# Reshaping a nanobody against a bacterial plasmid-related protein

Target, a plasmid-related protein from bacteria: MSIITCDTPRCALDESAWRALCETAAAQAMKGCGLSHDYYVERFSSAIDTQLGRLPESQRAQALQIAQKWDYATPAARQEAQDWNAENGYCSHGIELGYCPAGCDSY

Starting binder, a nanobody (VHH): QLQLVESGGGLVQAGGSMRLSCAASGSTGDYRQGWHRQAPGKQRELVAAIRHLVPMYDDSVKGRFTISRDNTKNTVYLQMNSLKVEDTAVYYCARDSAYGYHFPYWGQGTQVTVSS

The predicted pose of the binder on its target:
């Protein structure tokens, strides 16, 4: 009788390593963001997209779910937010025009 | 209907500390929550906000203020340390959309007065 186990790397995401990677990516993305949530989300999510491509496809859904704890947003969701900003008087940092410290405050 | 109730404000000497609390009722979902303040004659300004594990701060309070959230109590806290007279304002708890400025829910505000 053989003992069957599913402990190969392809069967389960290493959650602690992935959380640590998310923490590191978030710390890097926060540099220079001030209060701009949209700018942080763009930088963090872009870094996570790169790392997702290195994971087996079977692990990506769980990895995405975990990354959402650091406000991961898909490329489509980020584009939708930028379209909304452009239509509603916000700069690409998600800050009301005239109030953005990054130089979007020319009003 | 969502309600936000602030507490913890009052009078404090410069250099002192104070913790504000914002309790939410009827709250569901995962929104960006934050603290704004309005000093007399000034526009209301965002001071700190948090969504999930990601806090953000205005430069004027960075290193002195800490925002945190206790999801089991539906409560967001603002720990304010090394308070300055310039921090005197009415502080409002608010909830914003992650995608910009939907019509945010606001509390009634709590006065924080920092005396020299």
């Amino acid at each position: 009788m053989s003992i069957i186990t599913c402990d190969t790397p392809r069967c389960a995401l290493d959650e602690s390593a992935w959380r640590a990677l998310c923490e590191t990516a978030a710390a890097q993305a926060m540099k220079g963001c001030g209060l701009s949530h949209d700018y942080y989300v763009e930088r963090f999510s872009s870094a996570i997209d790169t790392q997702l491509g290195r994971l087996p496809e079977s692990q990506r859904a769980q990895a995405l779910q975990i990354a959402q704890k650091w406000d991961y947003a898909t490329p489509a969701a980020r584009q939708e937010a930028q379209d909304w900003n452009a239509e509603n008087g916000y700069c690409s940092h998600g800050i009301e025009l005239g109030y953005c410290p990054a130089g979007c405050d020319s009003y | 209907q969502l309600q936000l109730v602030e507490s913890g404000g009052g009078l404090v000497q410069a250099g002192g500390s104070m913790r504000l609390s914002c309790a939410a009722s009827g709250s569901t979902g995962d929104y960006r929550q934050g603290w704004h303040r309005q000093a007399p004659g000034k526009q209301r300004e965002l001071v700190a906000a948090i969504r999930h594990l990601v806090p953000m701060y205005d430069d004027s309070v960075k290193g002195r203020f800490t925002i945190s959230r206790d999801n089991t109590k539906n409560t967001v806290y603002l720990q304010m340390n090394s308070l300055k007279v310039e921090d005197t304002a009415v502080y409002y708890c608010a909830r914003d959309s992650a995608y910009g400025y939907h019509f945010p829910y606001w509390g009634q505000g709590t006065q924080v007065t920092v005396s020299s």

Residues are numbered sequentially along each chain, not by an antibody scheme. Every structure and outcome here is computed, and none has been checked by experiment.

The site combines nonpolar target residues (M30, L35, Y40, W70) with polar ones (H37, K69, D71), spread over helices and loops. The binder's CDR2 makes most of the starting contacts, with R32 joining from CDR1 and Y99 from CDR3. Each trial modifies the best design so far, called the baseline.

## Trial 1: L53->W, V54->W and M56->S

Are these three CDR2 changes expected to increase affinity for the target?

Prediction: No, a decrease is expected.

In the baseline, binder L53 and V54 lie against target W70, while binder M56 reaches target M30, L35 and Y40. The variant cannot be placed reliably. Bulky tryptophans may crowd this patch and serine may underfill it, but their effects cannot be separated. The starting design stays.

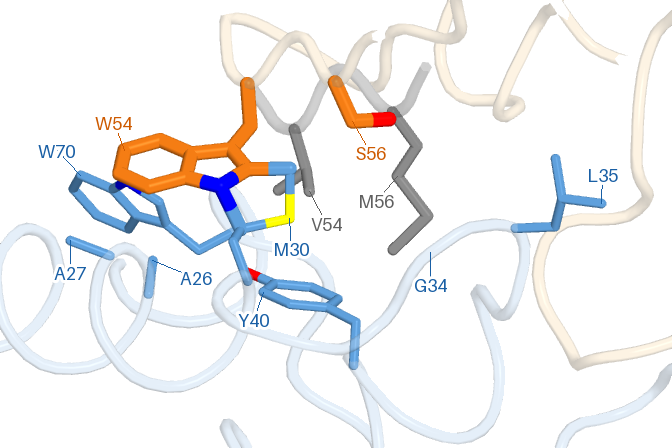
V54->W and M56->S near target M30, L35, Y40 and W70, with old side chains gray, new ones orange and target residues blue. Here and below, any dashes link polar atoms that lie close in one sampled model; some don't hold up in repeat predictions, and the text doesn't count them.

## Trial 2: H52->N and Y57->H

Does this CDR2 pair strengthen the binder's hold?

Prediction: Yes, modelled binding is stronger.

Like the histidine, binder N52 touches target K69 and hydrogen-bonds to target D71, though it lacks the bond to the target's Q68 backbone. Binder position 57 only grazes target G34 and L35 with either residue. These contacts do not explain the gain. Both changes enter the baseline.

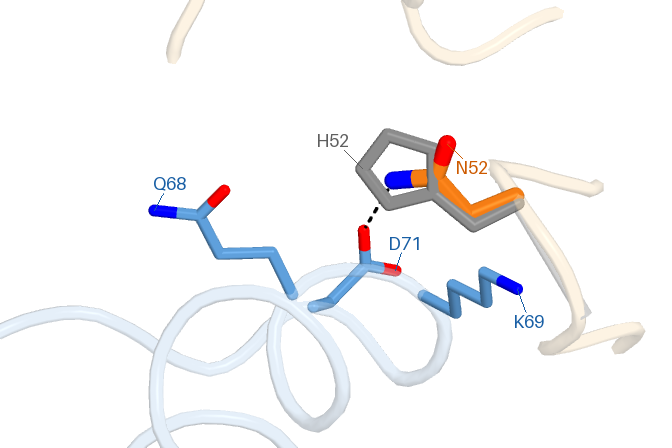
H52->N beside target Q68, K69 and D71.

## Trial 3: R32->G, L53->D and V54->T

Is the binder worse than the baseline after these changes?

Prediction: Yes, it is predicted to bind far worse.

No dependable binding arrangement emerges. Glycine removes the side chain resting on target H37, while aspartate and threonine bring charge and polarity to positions beside target W70. Burying polar groups is costly and may contribute.

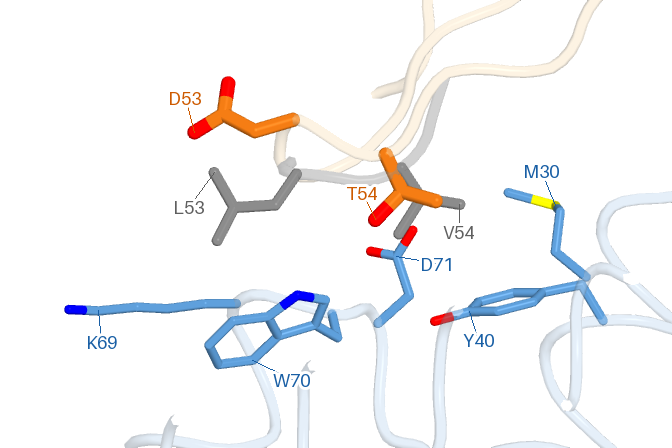
V54->T and L53->D laid onto the baseline pose, near target M30, Y40, K69 and W70.

## Trial 4: R32->L

True or false: with R32->L, the binder no longer binds as well as the baseline.

Prediction: True, it is expected to bind less well.

Leucine keeps arginine's contact with target H37, but the hydrogen bond to the target's L35 backbone disappears. Binder Y101 also leaves target I95. This CDR1 position may need a side chain that can hydrogen-bond.

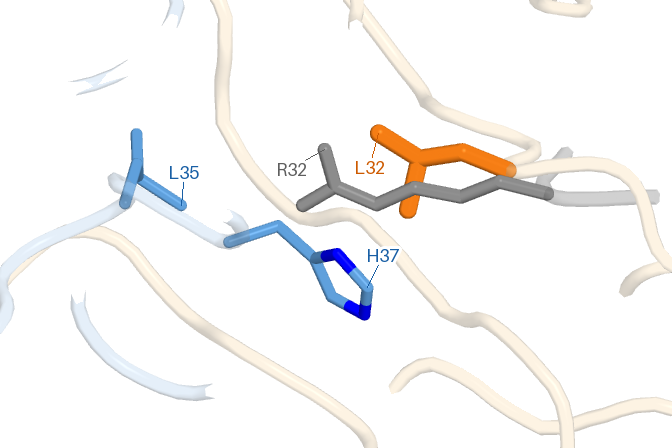
R32->L beside target L35 and H37.

## Trial 5: R51->W

Does R51->W, in CDR2, strengthen or weaken the complex?

Prediction: It weakens the modelled complex.

Binder R51 forms a salt bridge with target D71. Uncharged tryptophan settles against target H37 instead, while binder R32 loses its hold on target L35 and H37, and binder M56 leaves target S36. The ring probably both sacrifices a charge pair and disturbs its neighbors.

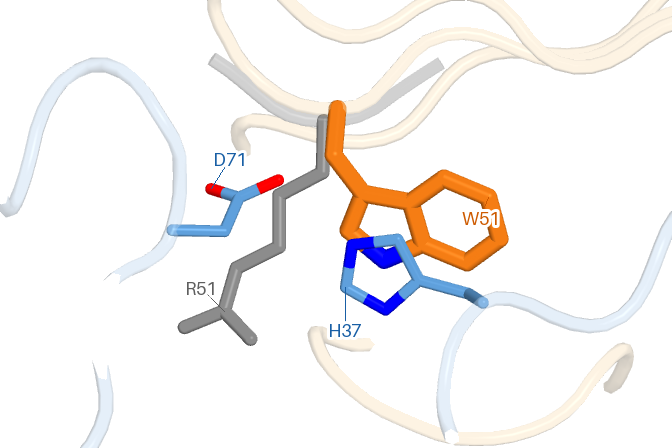
R51->W beside target H37 and D71.

## Trial 6: R32->Y

Does R32->Y help or hurt?

Prediction: Neither, as computed binding is about the same.

Tyrosine rests on target H37 and hydrogen-bonds to it, replacing arginine's bond to the target's L35 backbone. Binder M56 loses contact with target S36. Set beside leucine, this suggests that having a hydrogen bond matters more than its partner. The baseline keeps arginine.

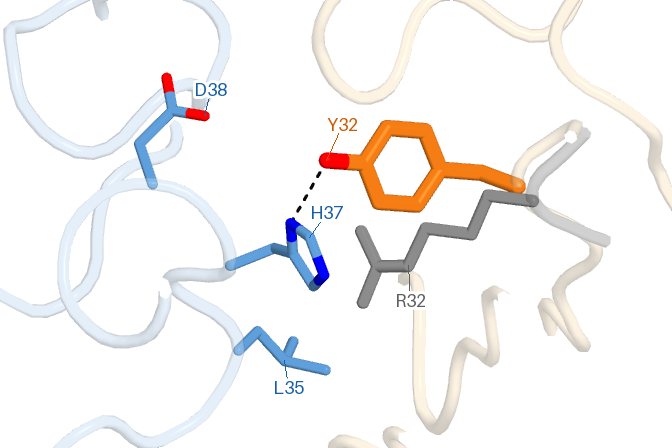
R32->Y near target L35, H37 and D38.

## Trial 7: R32->L and M56->T

Is this pair expected to increase affinity?

Prediction: No, a large decrease is expected.

The variant finds no convincing fit. Binder M56 normally spans target M30, L35, S36, H37 and Y40, a reach that short, branched threonine probably lacks. Since R32->L alone costs less, M56->T appears to add to the damage.

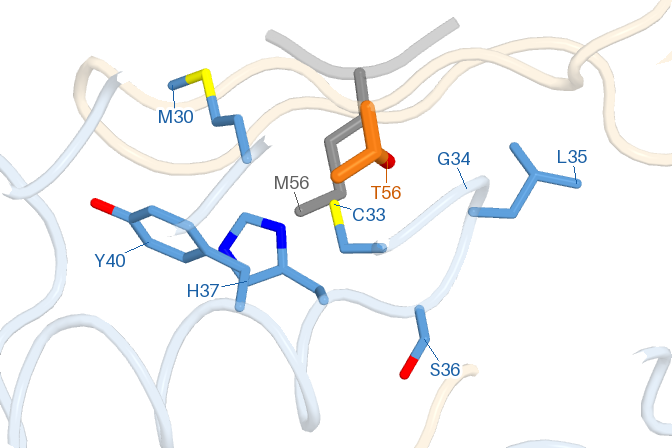
M56->T among target M30, L35, S36, H37 and Y40.

## Trial 8: M56->W

Does M56->W tighten the binder's grip on the target?

Prediction: No, predicted binding gets much weaker.

This single change leaves the binder's placement uncertain. Flexible methionine fits among target M30, L35 and Y40, where a rigid double ring may not. With serine and threonine also appearing in losing variants, shape seems to matter as well as nonpolar character.

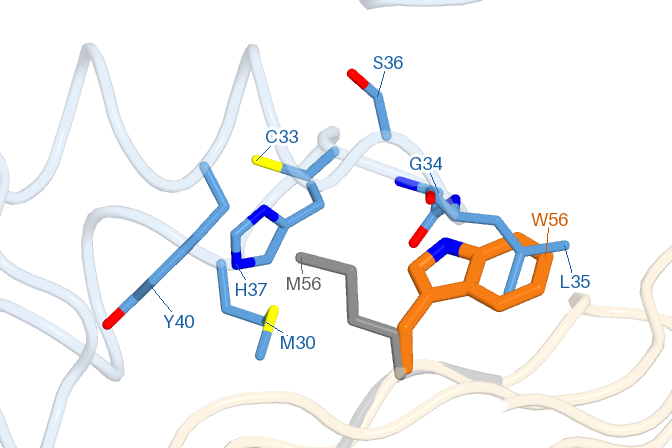
M56->W laid onto the baseline pose, among target M30, L35, H37 and Y40.

## Trial 9: R32->N and G100->T

Do these changes make a worse binder than the baseline?

Prediction: Yes, modelled binding is worse.

Asparagine, shorter than arginine, only brushes target H37 and loses the bond to the target's L35 backbone. In CDR3, binder G100 skims target H37, whereas threonine meets target W84. That new contact is evidently not enough to make the pair favorable.

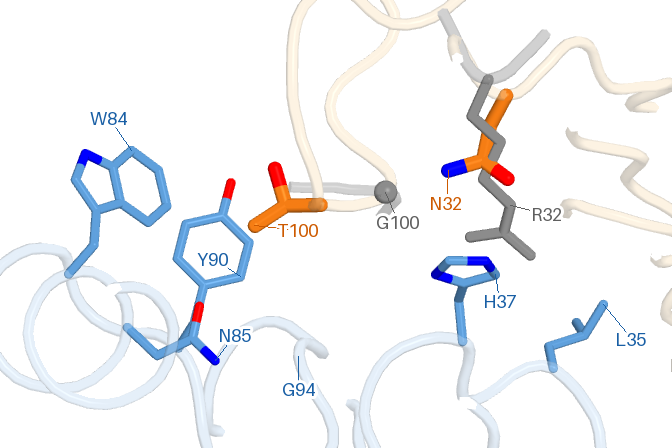
G100->T and R32->N near target L35, H37 and W84.

## Trial 10: D58->F and Y101->K

True or false: with this pair, the binder falls short of the baseline.

Prediction: True, it is predicted to bind far less well.

Binder D58 in CDR2 and Y101 in CDR3 both touch target L35, and the tyrosine also covers target G94 and I95. The variant's contacts cannot be read with confidence. Losing that broad ring is a plausible cause, but D58->F may contribute.

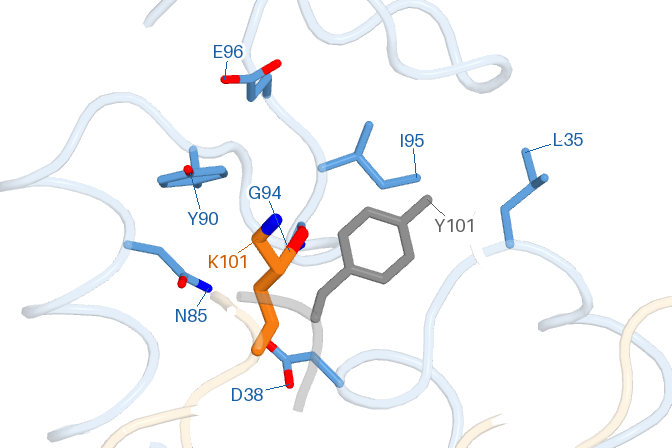
Y101->K near target L35, G94 and I95.

## Trial 11: D30->N, D96->Y and H102->R

Do these changes strengthen or weaken the complex?

Prediction: They strengthen the computed complex.

In CDR3, binder H102 lies against target W84 and Y90. Arginine keeps the tryptophan contact and hydrogen-bonds to the target's A81 backbone. Binder positions 30 and 96 make no lasting target contact before or after.

Meanwhile, binder R32 trades its bond to target L35 for a hydrogen bond to target H37 and a salt bridge with target D71, against which binder N52 stops packing. The new polar links may explain the gain, though no single change can be credited. All three are carried forward.

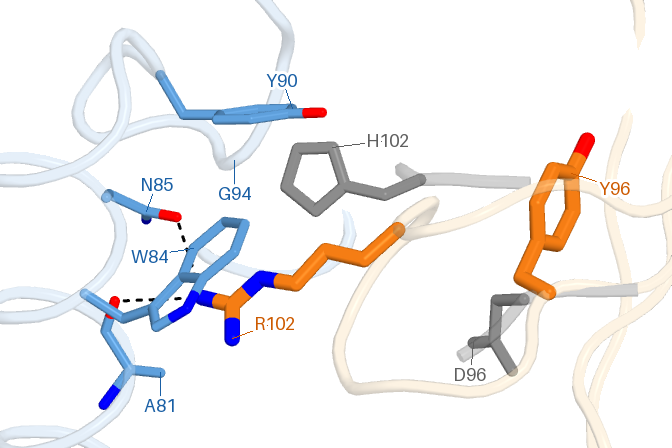
H102->R and D96->Y, with target A81, W84, N85 and Y90.

## Trial 12: H57->F and R102->Y

Should we expect higher affinity from this pair?

Prediction: No, a steep drop is expected.

No reliable complex emerges. Binder H57 has only glancing contact with target G34 and L35, while binder R102 bonds to the target's A81 backbone. Tyrosine may be unable to reproduce that bond, although neither change is tested alone.

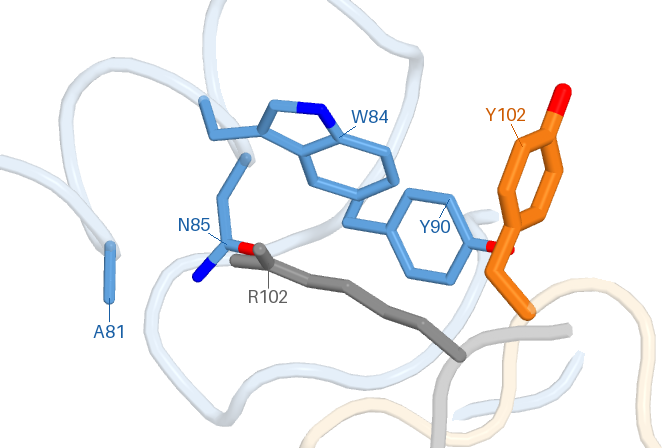
R102->Y laid onto the baseline pose, near target A81, W84 and N85.

## Trial 13: Q33->M and G100->T

Do these changes strengthen the binder's hold?

Prediction: No, computed binding becomes much weaker.

Binder Q33, in CDR1, has no persistent target contact, and binder G100 only skims target H37. Yet the variant cannot be placed confidently. Lost contacts do not explain this, though altered loop shape might.

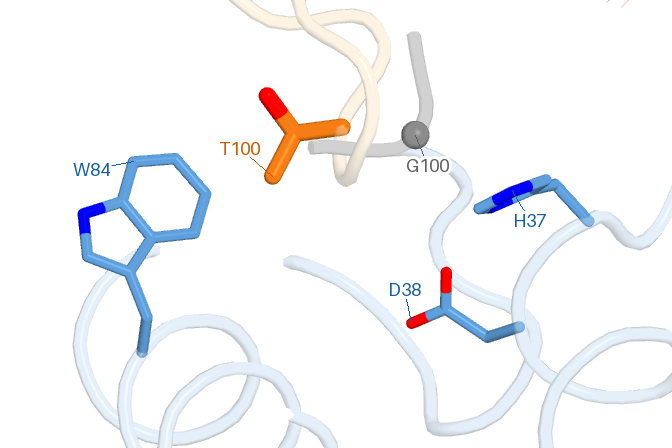
G100->T laid onto the baseline pose, near target H37, D38 and W84.

## Trial 14: R32->L, S97->G and G100->T

Is this variant a worse binder than the baseline?

Prediction: Yes, it is expected to bind far worse.

Its position on the target is unresolved. Leucine cannot supply binder R32's hydrogen bond to target H37 or salt bridge with target D71. Binder S97 has no regular target contact, but moving a glycine within CDR3 could also reshape the loop.

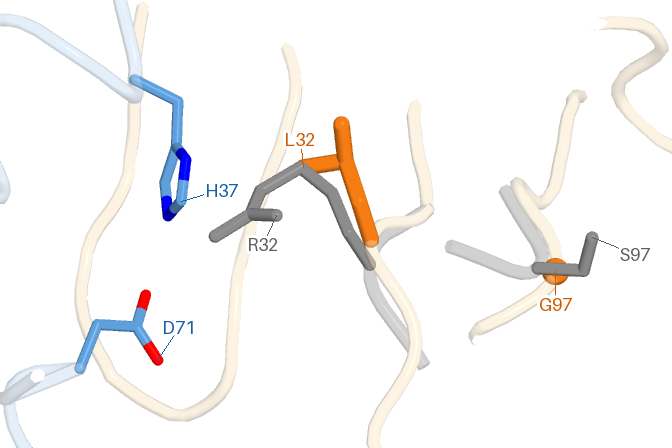
R32->L and S97->G laid onto the baseline pose, with target H37 and D71.

## Trial 15: G100->T

True or false: with G100->T alone, the binder no longer matches the baseline.

Prediction: True, modelled binding is far weaker.

Although binder G100 hardly meets target H37, threonine here is enough to leave no trustworthy fit. Glycine may permit a backbone turn or close approach that threonine hinders. This change could by itself account for trials 13 and 14.

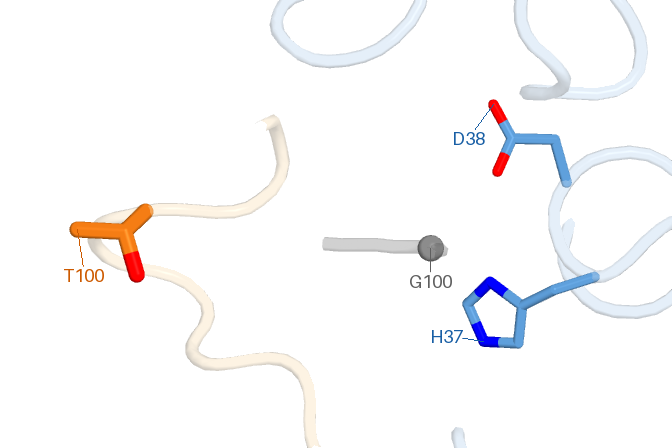
G100->T laid onto the baseline pose, beside target H37 and D38.

## Trial 16: T28->I, H57->Y and G100->T

Do these changes help or hurt?

Prediction: They hurt predicted binding greatly.

Binder T28, in CDR1, makes no consistent target contact, and H57->Y restores the starting residue near target G34 and L35. Placement is again uncertain, so these additions do not appear to rescue G100->T.

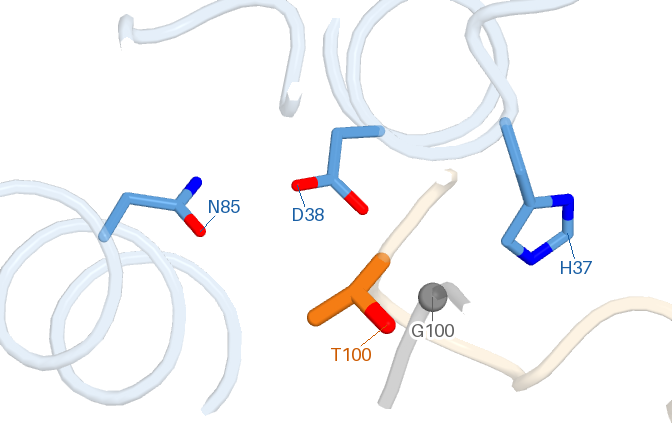
G100->T near target H37, D38 and N85.

## Trial 17: P55->E

Is P55->E expected to increase affinity?

Prediction: Yes, an increase is expected.

Proline and glutamate both only graze target M30, so direct contacts do not explain it. Removing proline's ring might relax the CDR2 backbone, or glutamate might suit an exposed position. The change joins the baseline.

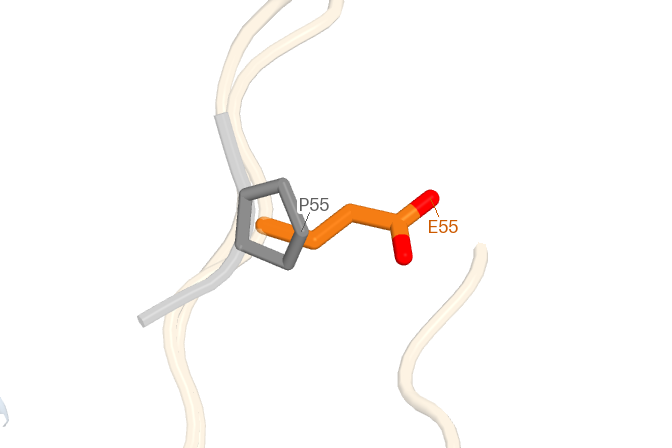
P55->E, with no target residue close enough to be drawn.

## Trial 18: R32->L and G100->T

Does this pair strengthen the binder's hold?

Prediction: No, predicted binding gets much weaker.

Binder L32 still touches target H37 but lacks arginine's polar links to it and to target D71. Binder T100 presses against target D38, which glycine only brushes. Binder Y99 gains a backbone hydrogen bond to target H37 but leaves target D38 and A81, and binder R102 loses its bond to target A81. The pair seems to unsettle CDR3 while removing a CDR1 anchor, and is not kept.

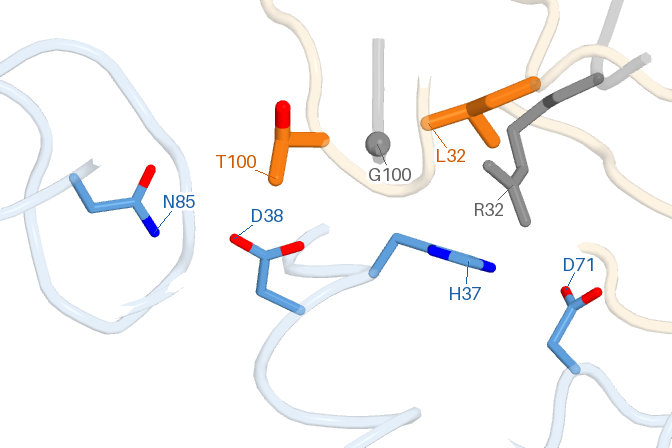
R32->L and G100->T near target H37, D38, D71 and N85.

## The best design

The best design comes from trial 17 and carries D30->N, H52->N, P55->E, Y57->H, D96->Y and H102->R. It is predicted to bind far better than the start, with moderate confidence in its modelled interface.

Final sequence: QLQLVESGGGLVQAGGSMRLSCAASGSTGNYRQGWHRQAPGKQRELVAAIRNLVEMHDDSVKGRFTISRDNTKNTVYLQMNSLKVEDTAVYYCARYSAYGYRFPYWGQGTQVTVSS

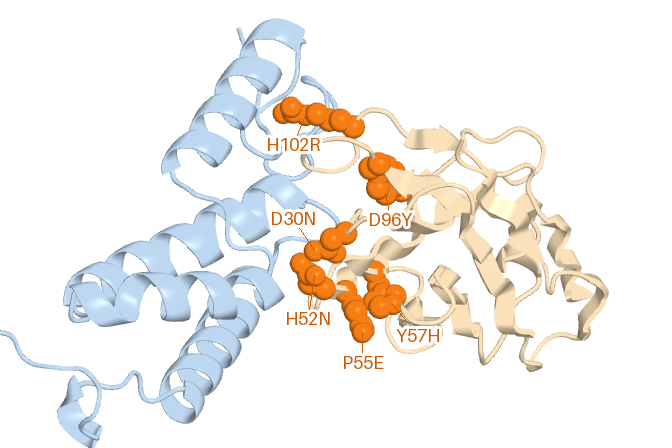
The whole final complex, with the target pale blue, the binder pale orange and side chains that differ from the start as orange spheres.

## What this target wants from a binder

The predictions favor moderately sized nonpolar side chains in CDR2: binder L53 and V54 against target W70, and flexible M56 along target L35 to H37. Variants that make this stretch bulkier or more polar at those positions fare worse, although only M56->W is tested alone.

Around that patch, they favor polar partners. Binder R51 and R32 offer positive charge to target D71, and binder N52 hydrogen-bonds to it. Binder position 32 seems to need both reach and hydrogen bonding, since tyrosine matches arginine in an earlier baseline and leucine does not.

In CDR3, the favored design sets aromatic Y99 against target D38 and A81, Y101 against target L35 and H37, and F103 against target W84. Binder R102 adds hydrogen bonds to target A81 and N85. Glycine is preferred at binder position 100 despite its scant contact, as every variant with threonine there loses ground.

Above all, the predictions argue against tryptophan at binder positions 51 and 56, leucine at 32 and threonine at 100.